The binder covers a surface where a helix, bearing both charged and hydrophobic side chains, lies beside a β-strand with backbone groups free to pair. This surface belongs to a resolvase/invertase-type recombinase catalytic domain-containing protein from Streptomyces, and the binder is a 120-residue nanobody. All structures and binding changes here are computed predictions, not experimental observations.

Target sequence: MPDDVIVGYLRRLDGTDDNAVRQLVLAMRNFADAKRLVLTMVFVEQEPGVTSTLGTMTRYCLRHGIRQVVVPSALHLNRLPGLAALSRELLAQSIGGQVWIATGGEDA

Starting nanobody, numbered sequentially rather than by an antibody scheme: EVQLVESGGGVVQPGGSLRLSCAASGFTVSSYKNSWVRQAPGKGPEWVSSISGRRTDTLYADSVKGRFTISRDNSKNTLYLQMNSLRPEDTALYYCAKEAERQGIYTMYSSQGTLVTVSS

Backbone model:
């Protein structure tokens, strides 16, 4: 059972190159390790204004019983804070679990 | 199974040199992008350097440019990091990593790490 599995989601935001993606992945991995969760893969949204990869990740989580997702910061869900909070709640409901923010400076 | 085993860490004086090795099994190093990552005590991980899989393109963090050199030996399936002109701020646990991205899914498989201590 994948109770200790977590997957990551990030968007290539303005100025996000391959090195920035690596740093975001490492930050999410460090967060997951601190929670004793295993980060197995990261879904990367390549194009602005699109959420097809988020949809793919959600379906993958449902298919495989994965109930934990981490994002680097709320900006990866939406640039507008209220919409990011709503998206986080809806995603958590969709997978029946938790959506974590890795680099927001807040402890879980 | 994919394995990465690193070696070559140790204690060195400022200005000194070390060469880290990362022996790979279960995959061919030249077929993937490979990286060195470090984590200093009490800090988050920092990407150091990468080498492309099929090409010999290399990239370095600004903090190590001109001092560190990433390379690989395809006959030994081994990745290297040559570290010269070492400074106390280079003290960290160093990992090697295999990176892959397919169909929008990114994975990073890394070694356990080897400690490098630079102190006088």
């Amino acid at each position: 059972m994948p109770d200790d599995v977590i997957v990551g989601y990030l968007r290539r935001l303005d100025g996000t190159d391959d090195n920035a993606v690596r740093q975001l992945v490492l930050a999410m991995r460090n967060f997951a390790d601190a929670k004793r969760l295993v980060l197995t893969m990261v879904f990367v949204e390549q194009e602005p204004g699109v959420t097809s990869t988020l949809g793919t990740m959600t379906r993958y989580c449902l298919r495989h019983g994965i109930r934990q997702v981490v994002v680097p910061s709320a900006l990866h869900l939406n640039r507008l804070p209220g919409l990011a909070a709503l998206s986080r709640e809806l995603l958590a409901q969709s997978i029946g679990g938790q959506v974590w923010i890795a680099t927001g400076g807040e402890d879980a | 199974e994919v394995q990465l085993v690193e070696s070559g860490g140790g204690v060195v004086q400022p200005g000194g040199s070390l060469r880290l090795s990362c022996a790979a099994s279960g995959f061919t190093v030249s077929s993937y992008k490979n990286s060195w990552v470090r984590q200093a005590p009490g800090k988050g991980p920092e990407w150091v350097s990468s080498i492309s899989g099929r090409r010999t393109d290399t990239l370095y963090a600004d903090s190590v440019k001109g001092r560190f050199t990433i390379s690989r030996d395809n006959s030994k399936n081994t990745l290297y990091l040559q570290m010269n002109s070492l400074r106390p701020e280079d003290t960290a646990l160093y990992y090697c990593a295999k990176e892959a991205e397919r169909q929008g899914i990114y994975t990073m498989y890394s070694s356990q790490g080897t400690l490098v201590t630079v102190s006088s």

Initially, the nanobody's CDR3 loop follows the strand: G104 and Y106 form backbone hydrogen bonds with target V44 and V42, while I105 and T107 rest on target M41. Along the helix, binder V37, P45 and M108 gather around target L26, and binder W47 and E99 meet target R22. Each trial mutates the incumbent, the best design so far.

Trial 1, M108T: predicted binding deteriorates sharply versus the incumbent. Methionine lies against target L26, whereas the threonine variant cannot be placed reliably. A short, branched side chain probably fails to reach the leucine.

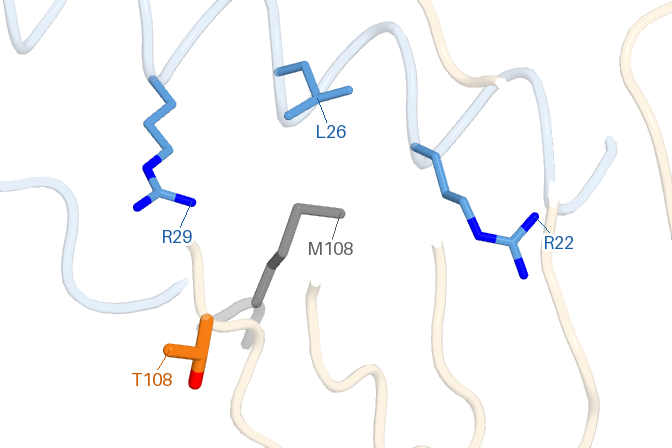
M108T overlaid on the earlier pose, with the old side chain gray, the new one orange, and target R22, L26 and R29 blue. Dashes in these pictures mark polar contacts in a single prediction; the description keeps to bonds found in a majority of the models.

In trial 2, the K33H/Y106T mutations severely compromise predicted affinity. They remove the lysine's salt bridge to target D18 and the ring covering target V25 and V42. No dependable complex emerges, and either loss could be responsible.

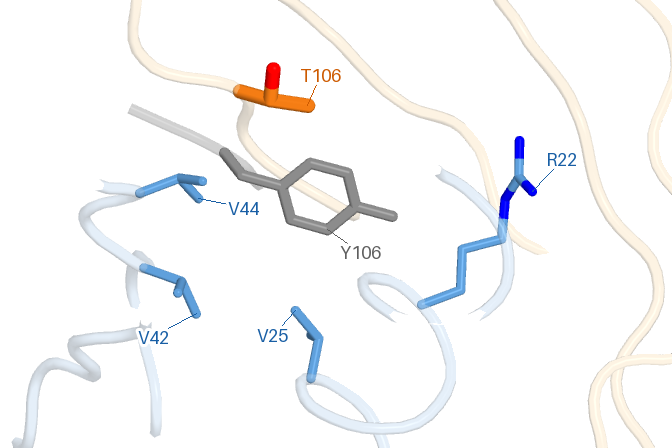
Y106T overlaid on the earlier pose, beside target R22, V25, V42 and V44.

Trial 3 examines G104L/I105W. Modelled binding is greatly diminished. Glycine pairs with target V44 and isoleucine fits against target M41 and F43, but the bulkier pair finds no convincing position. Crowding along the strand is plausible, though neither mutation is isolated.

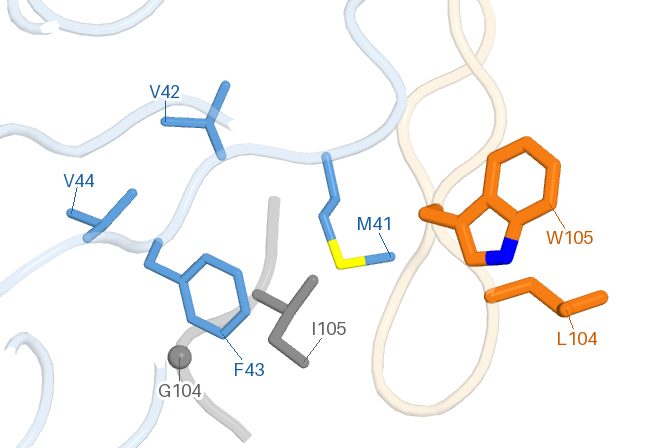
G104L/I105W overlaid on the earlier pose, along target M41, V42, F43 and V44.

Trial 4, M108Q: computed binding falls far below the incumbent's, leaving the docking uncertain. Glutamine has roughly methionine's length but ends in a polar amide, suggesting that target L26 needs a hydrophobic partner as well as one that reaches it.

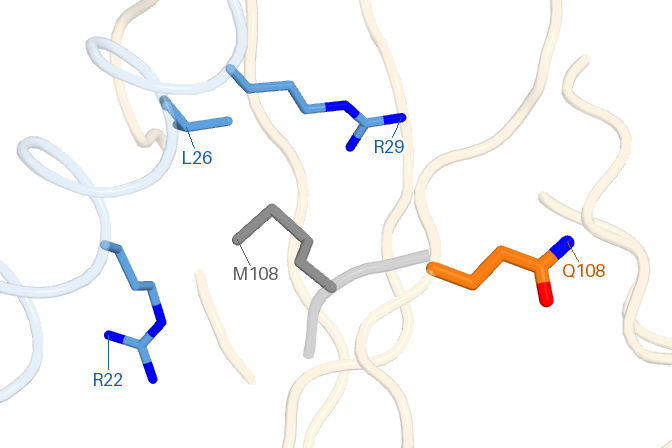
M108Q overlaid on the earlier pose, near target R22, L26 and R29.

In trial 5, the L59T/M108Q mutations badly weaken expected affinity, again with no reliable pose. Binder L59 has no steady contact to lose, and replacing the methionine on target L26 is already enough to cause such a drop.

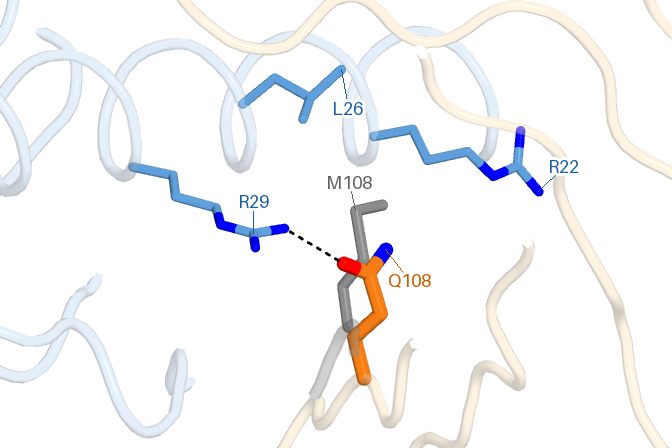
M108Q with target R22, L26 and R29.

Trial 6 examines Q103G. Predicted binding is enhanced, and the mutation is carried forward. Neither residue touches the target consistently, so contacts do not explain the gain. Glycine may let the loop bend more comfortably as it approaches the strand.

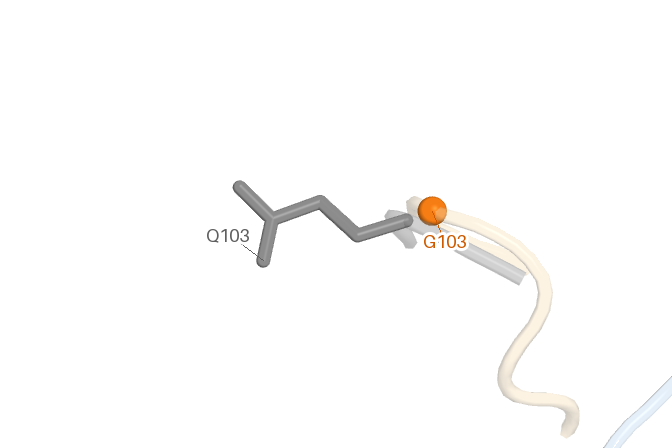
Q103G, with no target residue close enough to draw.

Trial 7, T56G/E101W: modelled binding improves over the incumbent, and both mutations stay. In the incumbent, E101 forms a salt bridge with target R12 and a hydrogen bond with target Q46. Tryptophan instead lies on target V21 and V44, and binder K33 loses its bridge to target D18. Burying hydrophobic surface may outweigh these polar links, for which water competes. Binder position 56 makes no steady contact before or after, but its contribution cannot be separated.

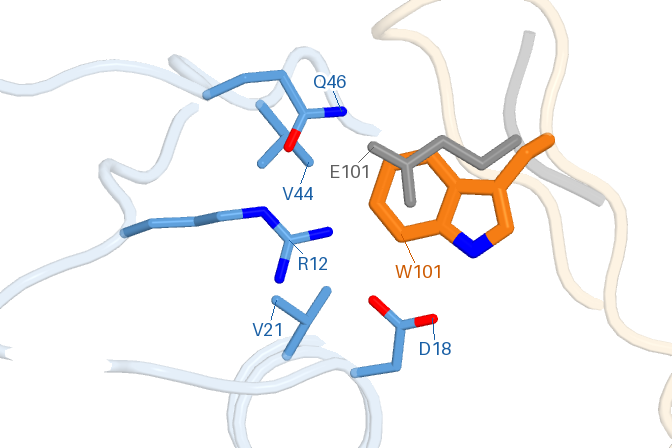
E101W among target R12, D18, V21, V44 and Q46.

In trial 8, the N34M/G104F mutations boost predicted affinity and join the incumbent. Phenylalanine keeps the backbone bond to target V44 and adds a ring against target F43, T53 and T56. That packing is the likelier cause, since neither residue at binder position 34 steadily meets the target, although an indirect effect remains possible. Position 104 evidently has room for bulk, so size there alone cannot explain trial 3.

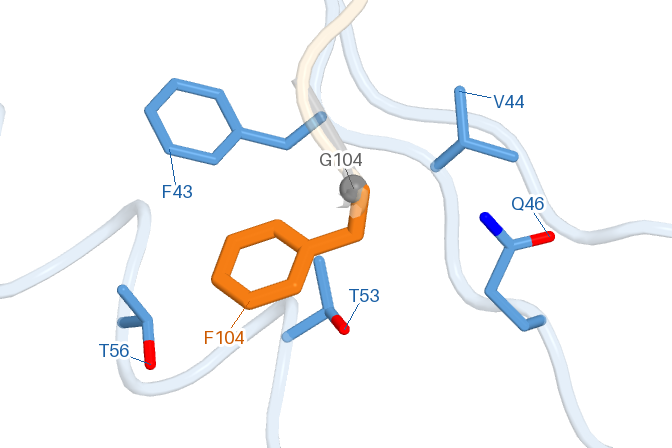
G104F with target F43, V44, Q46, T53 and T56.

Trial 9 examines G103T/Y106Q. Computed binding is much reduced, with no trustworthy placement. Binder G103 only grazes target Q46, while Y106 covers target V25 and pairs with target V42. Lost loop flexibility, the missing ring or both could matter.

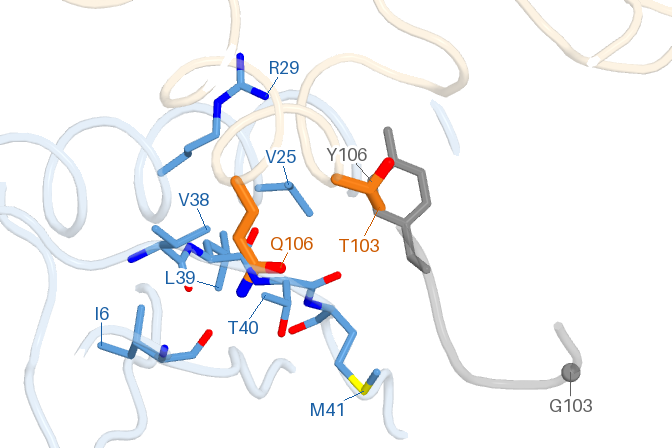
G103T/Y106Q overlaid on the earlier pose, with target I6, V25, R29, V38, L39, T40 and M41.

Trial 10, Y106I: predicted binding drops steeply versus the incumbent. Tyrosine's contacts with target V25 and V42 give way to an unresolved interface. Isoleucine is hydrophobic and suits strands, so those properties seem insufficient without tyrosine's shape.

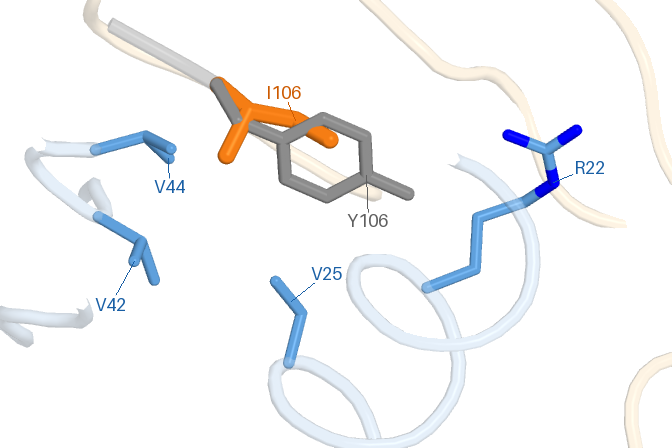
Y106I beside target R22, V25, V42 and V44.

In trial 11, the Y106T mutation heavily compromises modelled affinity. Threonine could in principle keep the backbone bond to target V42, yet no firm pose results. The ring on target V25 may hold that pairing in place, and its loss could also account for trial 2.

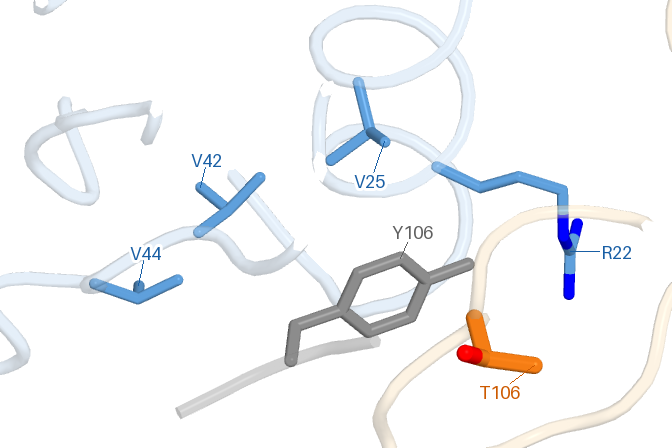
Y106T overlaid on the earlier pose, near target R22, V25, V42 and V44.

Trial 12 examines Y106W/M108Y. Expected binding is sharply diminished, and the arrangement becomes uncertain. The incumbent's Y106 sits on target V25, with its M108 now against target R22, L26 and R29. Larger aromatics may overfill these sites, though their effects cannot be told apart.

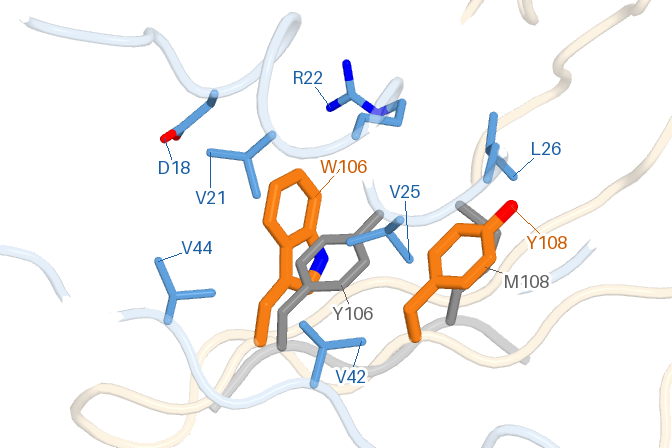
Y106W/M108Y with target D18, V21, R22, V25, L26, V42 and V44.

Trial 13, K33F/Y106P: computed binding deteriorates greatly, without a credible complex. Removing the lysine near target R22 should ease charge repulsion, but proline cannot donate a backbone hydrogen bond and offers target V25 no aromatic ring. Those costs probably swamp any relief.

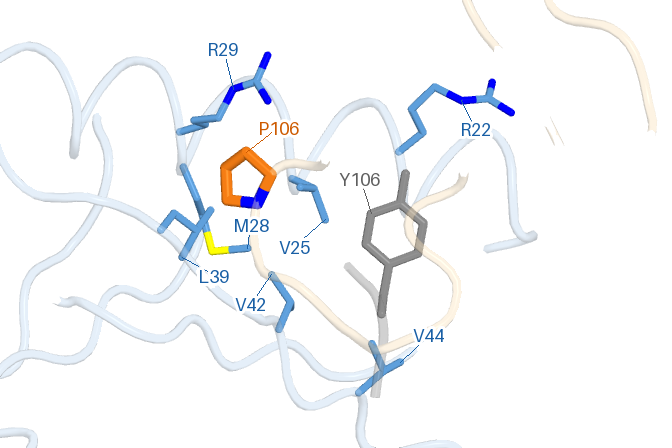
Y106P overlaid on the earlier pose, with target R22, V25, M28, R29, L39, V42 and V44.

In trial 14, the F104M/Y106A mutations cut predicted affinity drastically, leaving no clear binding mode. Methionine might partly replace the ring on target F43, T53 and T56, but alanine can hardly cover target V25 as tyrosine does.

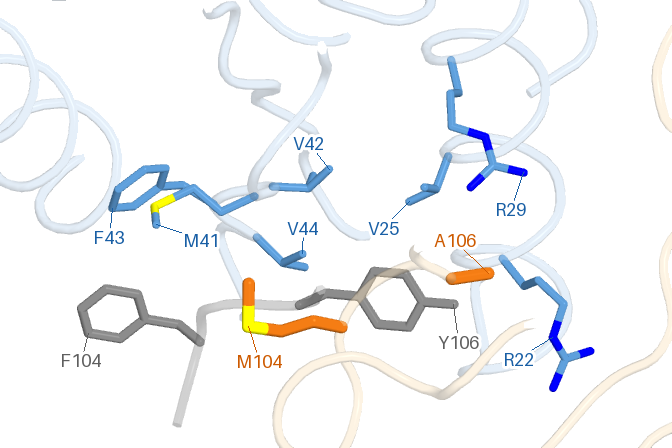
F104M/Y106A overlaid on the earlier pose, with target R22, V25, R29 and M41 through V44.

Trial 15 examines S35H/L59S. Modelled binding is diminished. Histidine presses on target R22, which binder S35 only brushes, while binder E99 stops packing against that arginine. Binder position 59 also loses its faint touch on target N19. The new contact may displace a better one, though neither mutation is tested alone.

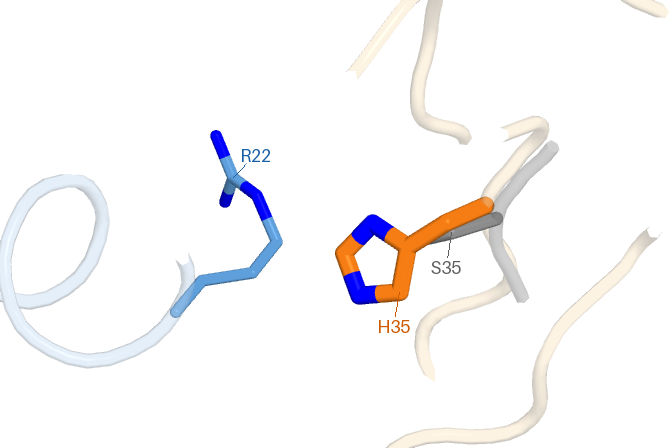
S35H beside target R22.

Trial 16, F104Y/Y106R: predicted binding falls far short of the incumbent's, and the variant has no assured position. It adds a hydroxyl to the ring on target F43 and a charge where tyrosine meets target V25. Arginine seems especially ill suited to this hydrophobic spot near target R22.

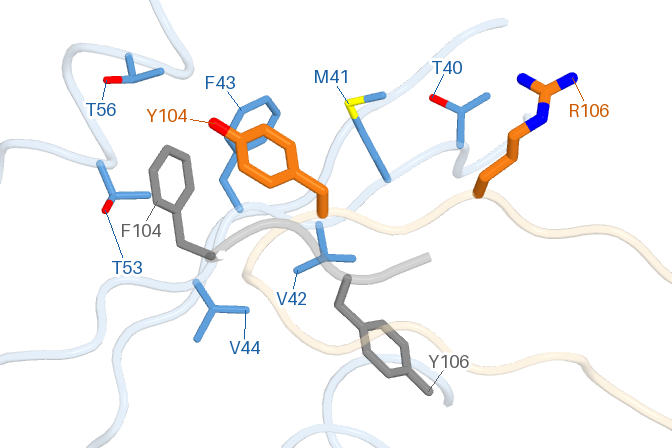
F104Y/Y106R overlaid on the earlier pose, with target T40 through V44, T53 and T56.

In trial 17, the F104P/Y106L mutations severely reduce computed affinity, and no reliable fit is found. The rings on target F43 and V25 both disappear, and proline may also disrupt backbone pairing with target V44.

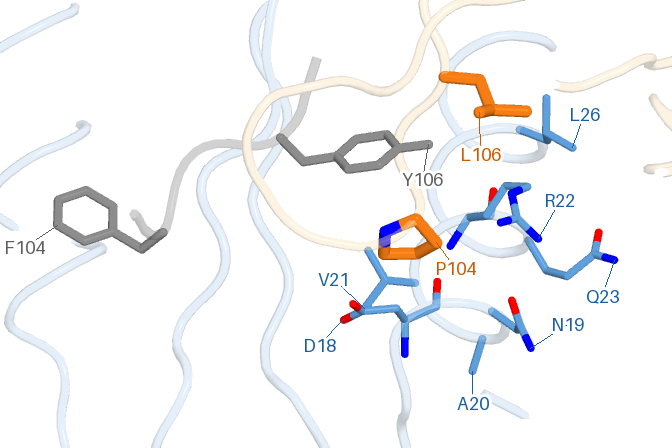
F104P/Y106L overlaid on the earlier pose, with target D18 through Q23 and L26.

Trial 18 examines L59Q. Predicted binding is essentially unaffected, and the incumbent keeps leucine. Both side chains merely skim target N19, consistent with a peripheral position that tolerates a polar replacement.

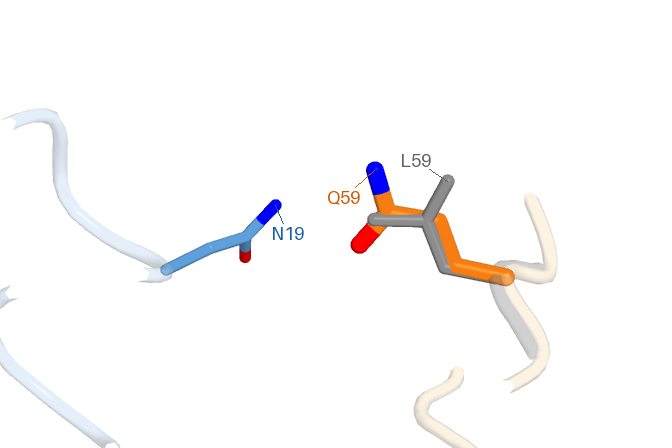
L59Q beside target N19.

Trial 19, F104G/Y106I: modelled binding deteriorates sharply, with no settled pose. Glycine gives up the side chain lying on target F43, T53 and T56, but replacing the tyrosine on target V25 with isoleucine already causes a large loss by itself.

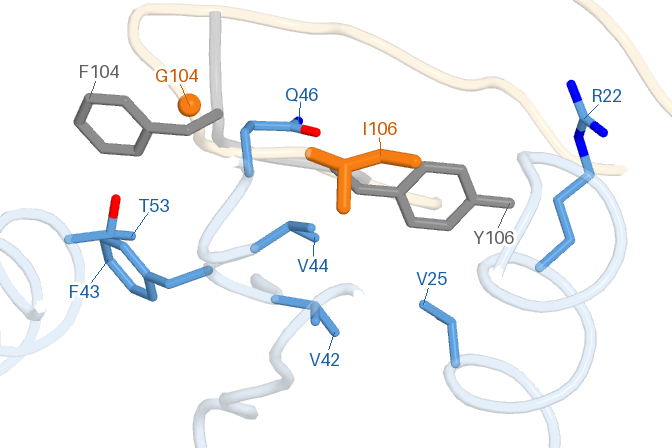
F104G/Y106I with target R22, V25, V42, F43, V44, Q46 and T53.

The best design overall is the incumbent from trial 8. It carries N34M/T56G/E101W/Q103G/G104F and is predicted to bind far better than the starting nanobody.

Final sequence: EVQLVESGGGVVQPGGSLRLSCAASGFTVSSYKMSWVRQAPGKGPEWVSSISGRRGDTLYADSVKGRFTISRDNSKNTLYLQMNSLRPEDTALYYCAKEAWRGFIYTMYSSQGTLVTVSS

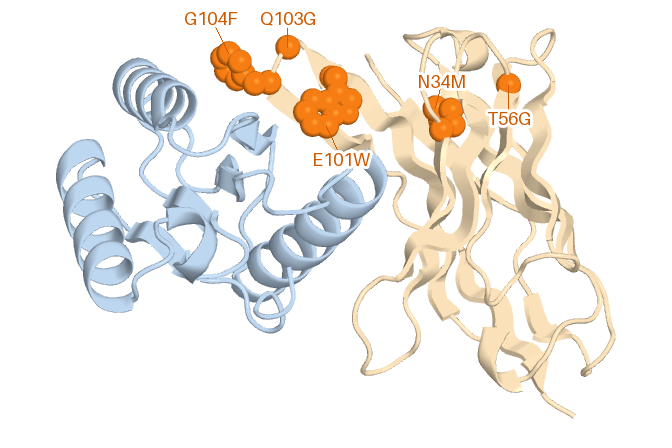
The final complex, with the target pale blue, the binder pale orange and side chains that differ from the start as orange spheres.

The predictions favor a binder that pairs its backbone with target V42 and V44 and covers the neighboring hydrophobic surface. The clearest preferences are tyrosine at binder position 106, over target V25, and a long, flexible, nonpolar methionine at 108, over target L26. Aromatic residues at binder positions 101 and 104 appear useful, although each arrives with a second mutation, and glycine is preferred to glutamine at 103.

Around this core, the favored design keeps I105 and T107 on target M41, V37 and P45 on target L26, and W47 and the acidic E99 on target R22. Its Q39 and S110 form hydrogen bonds with target N30 and R29, and its position 59 accepts leucine or glutamine. The predictions argue against replacing binder Y106 or putting a polar residue at 108 and, less directly, against proline in the paired segment or added bulk at binder positions 35 and 105.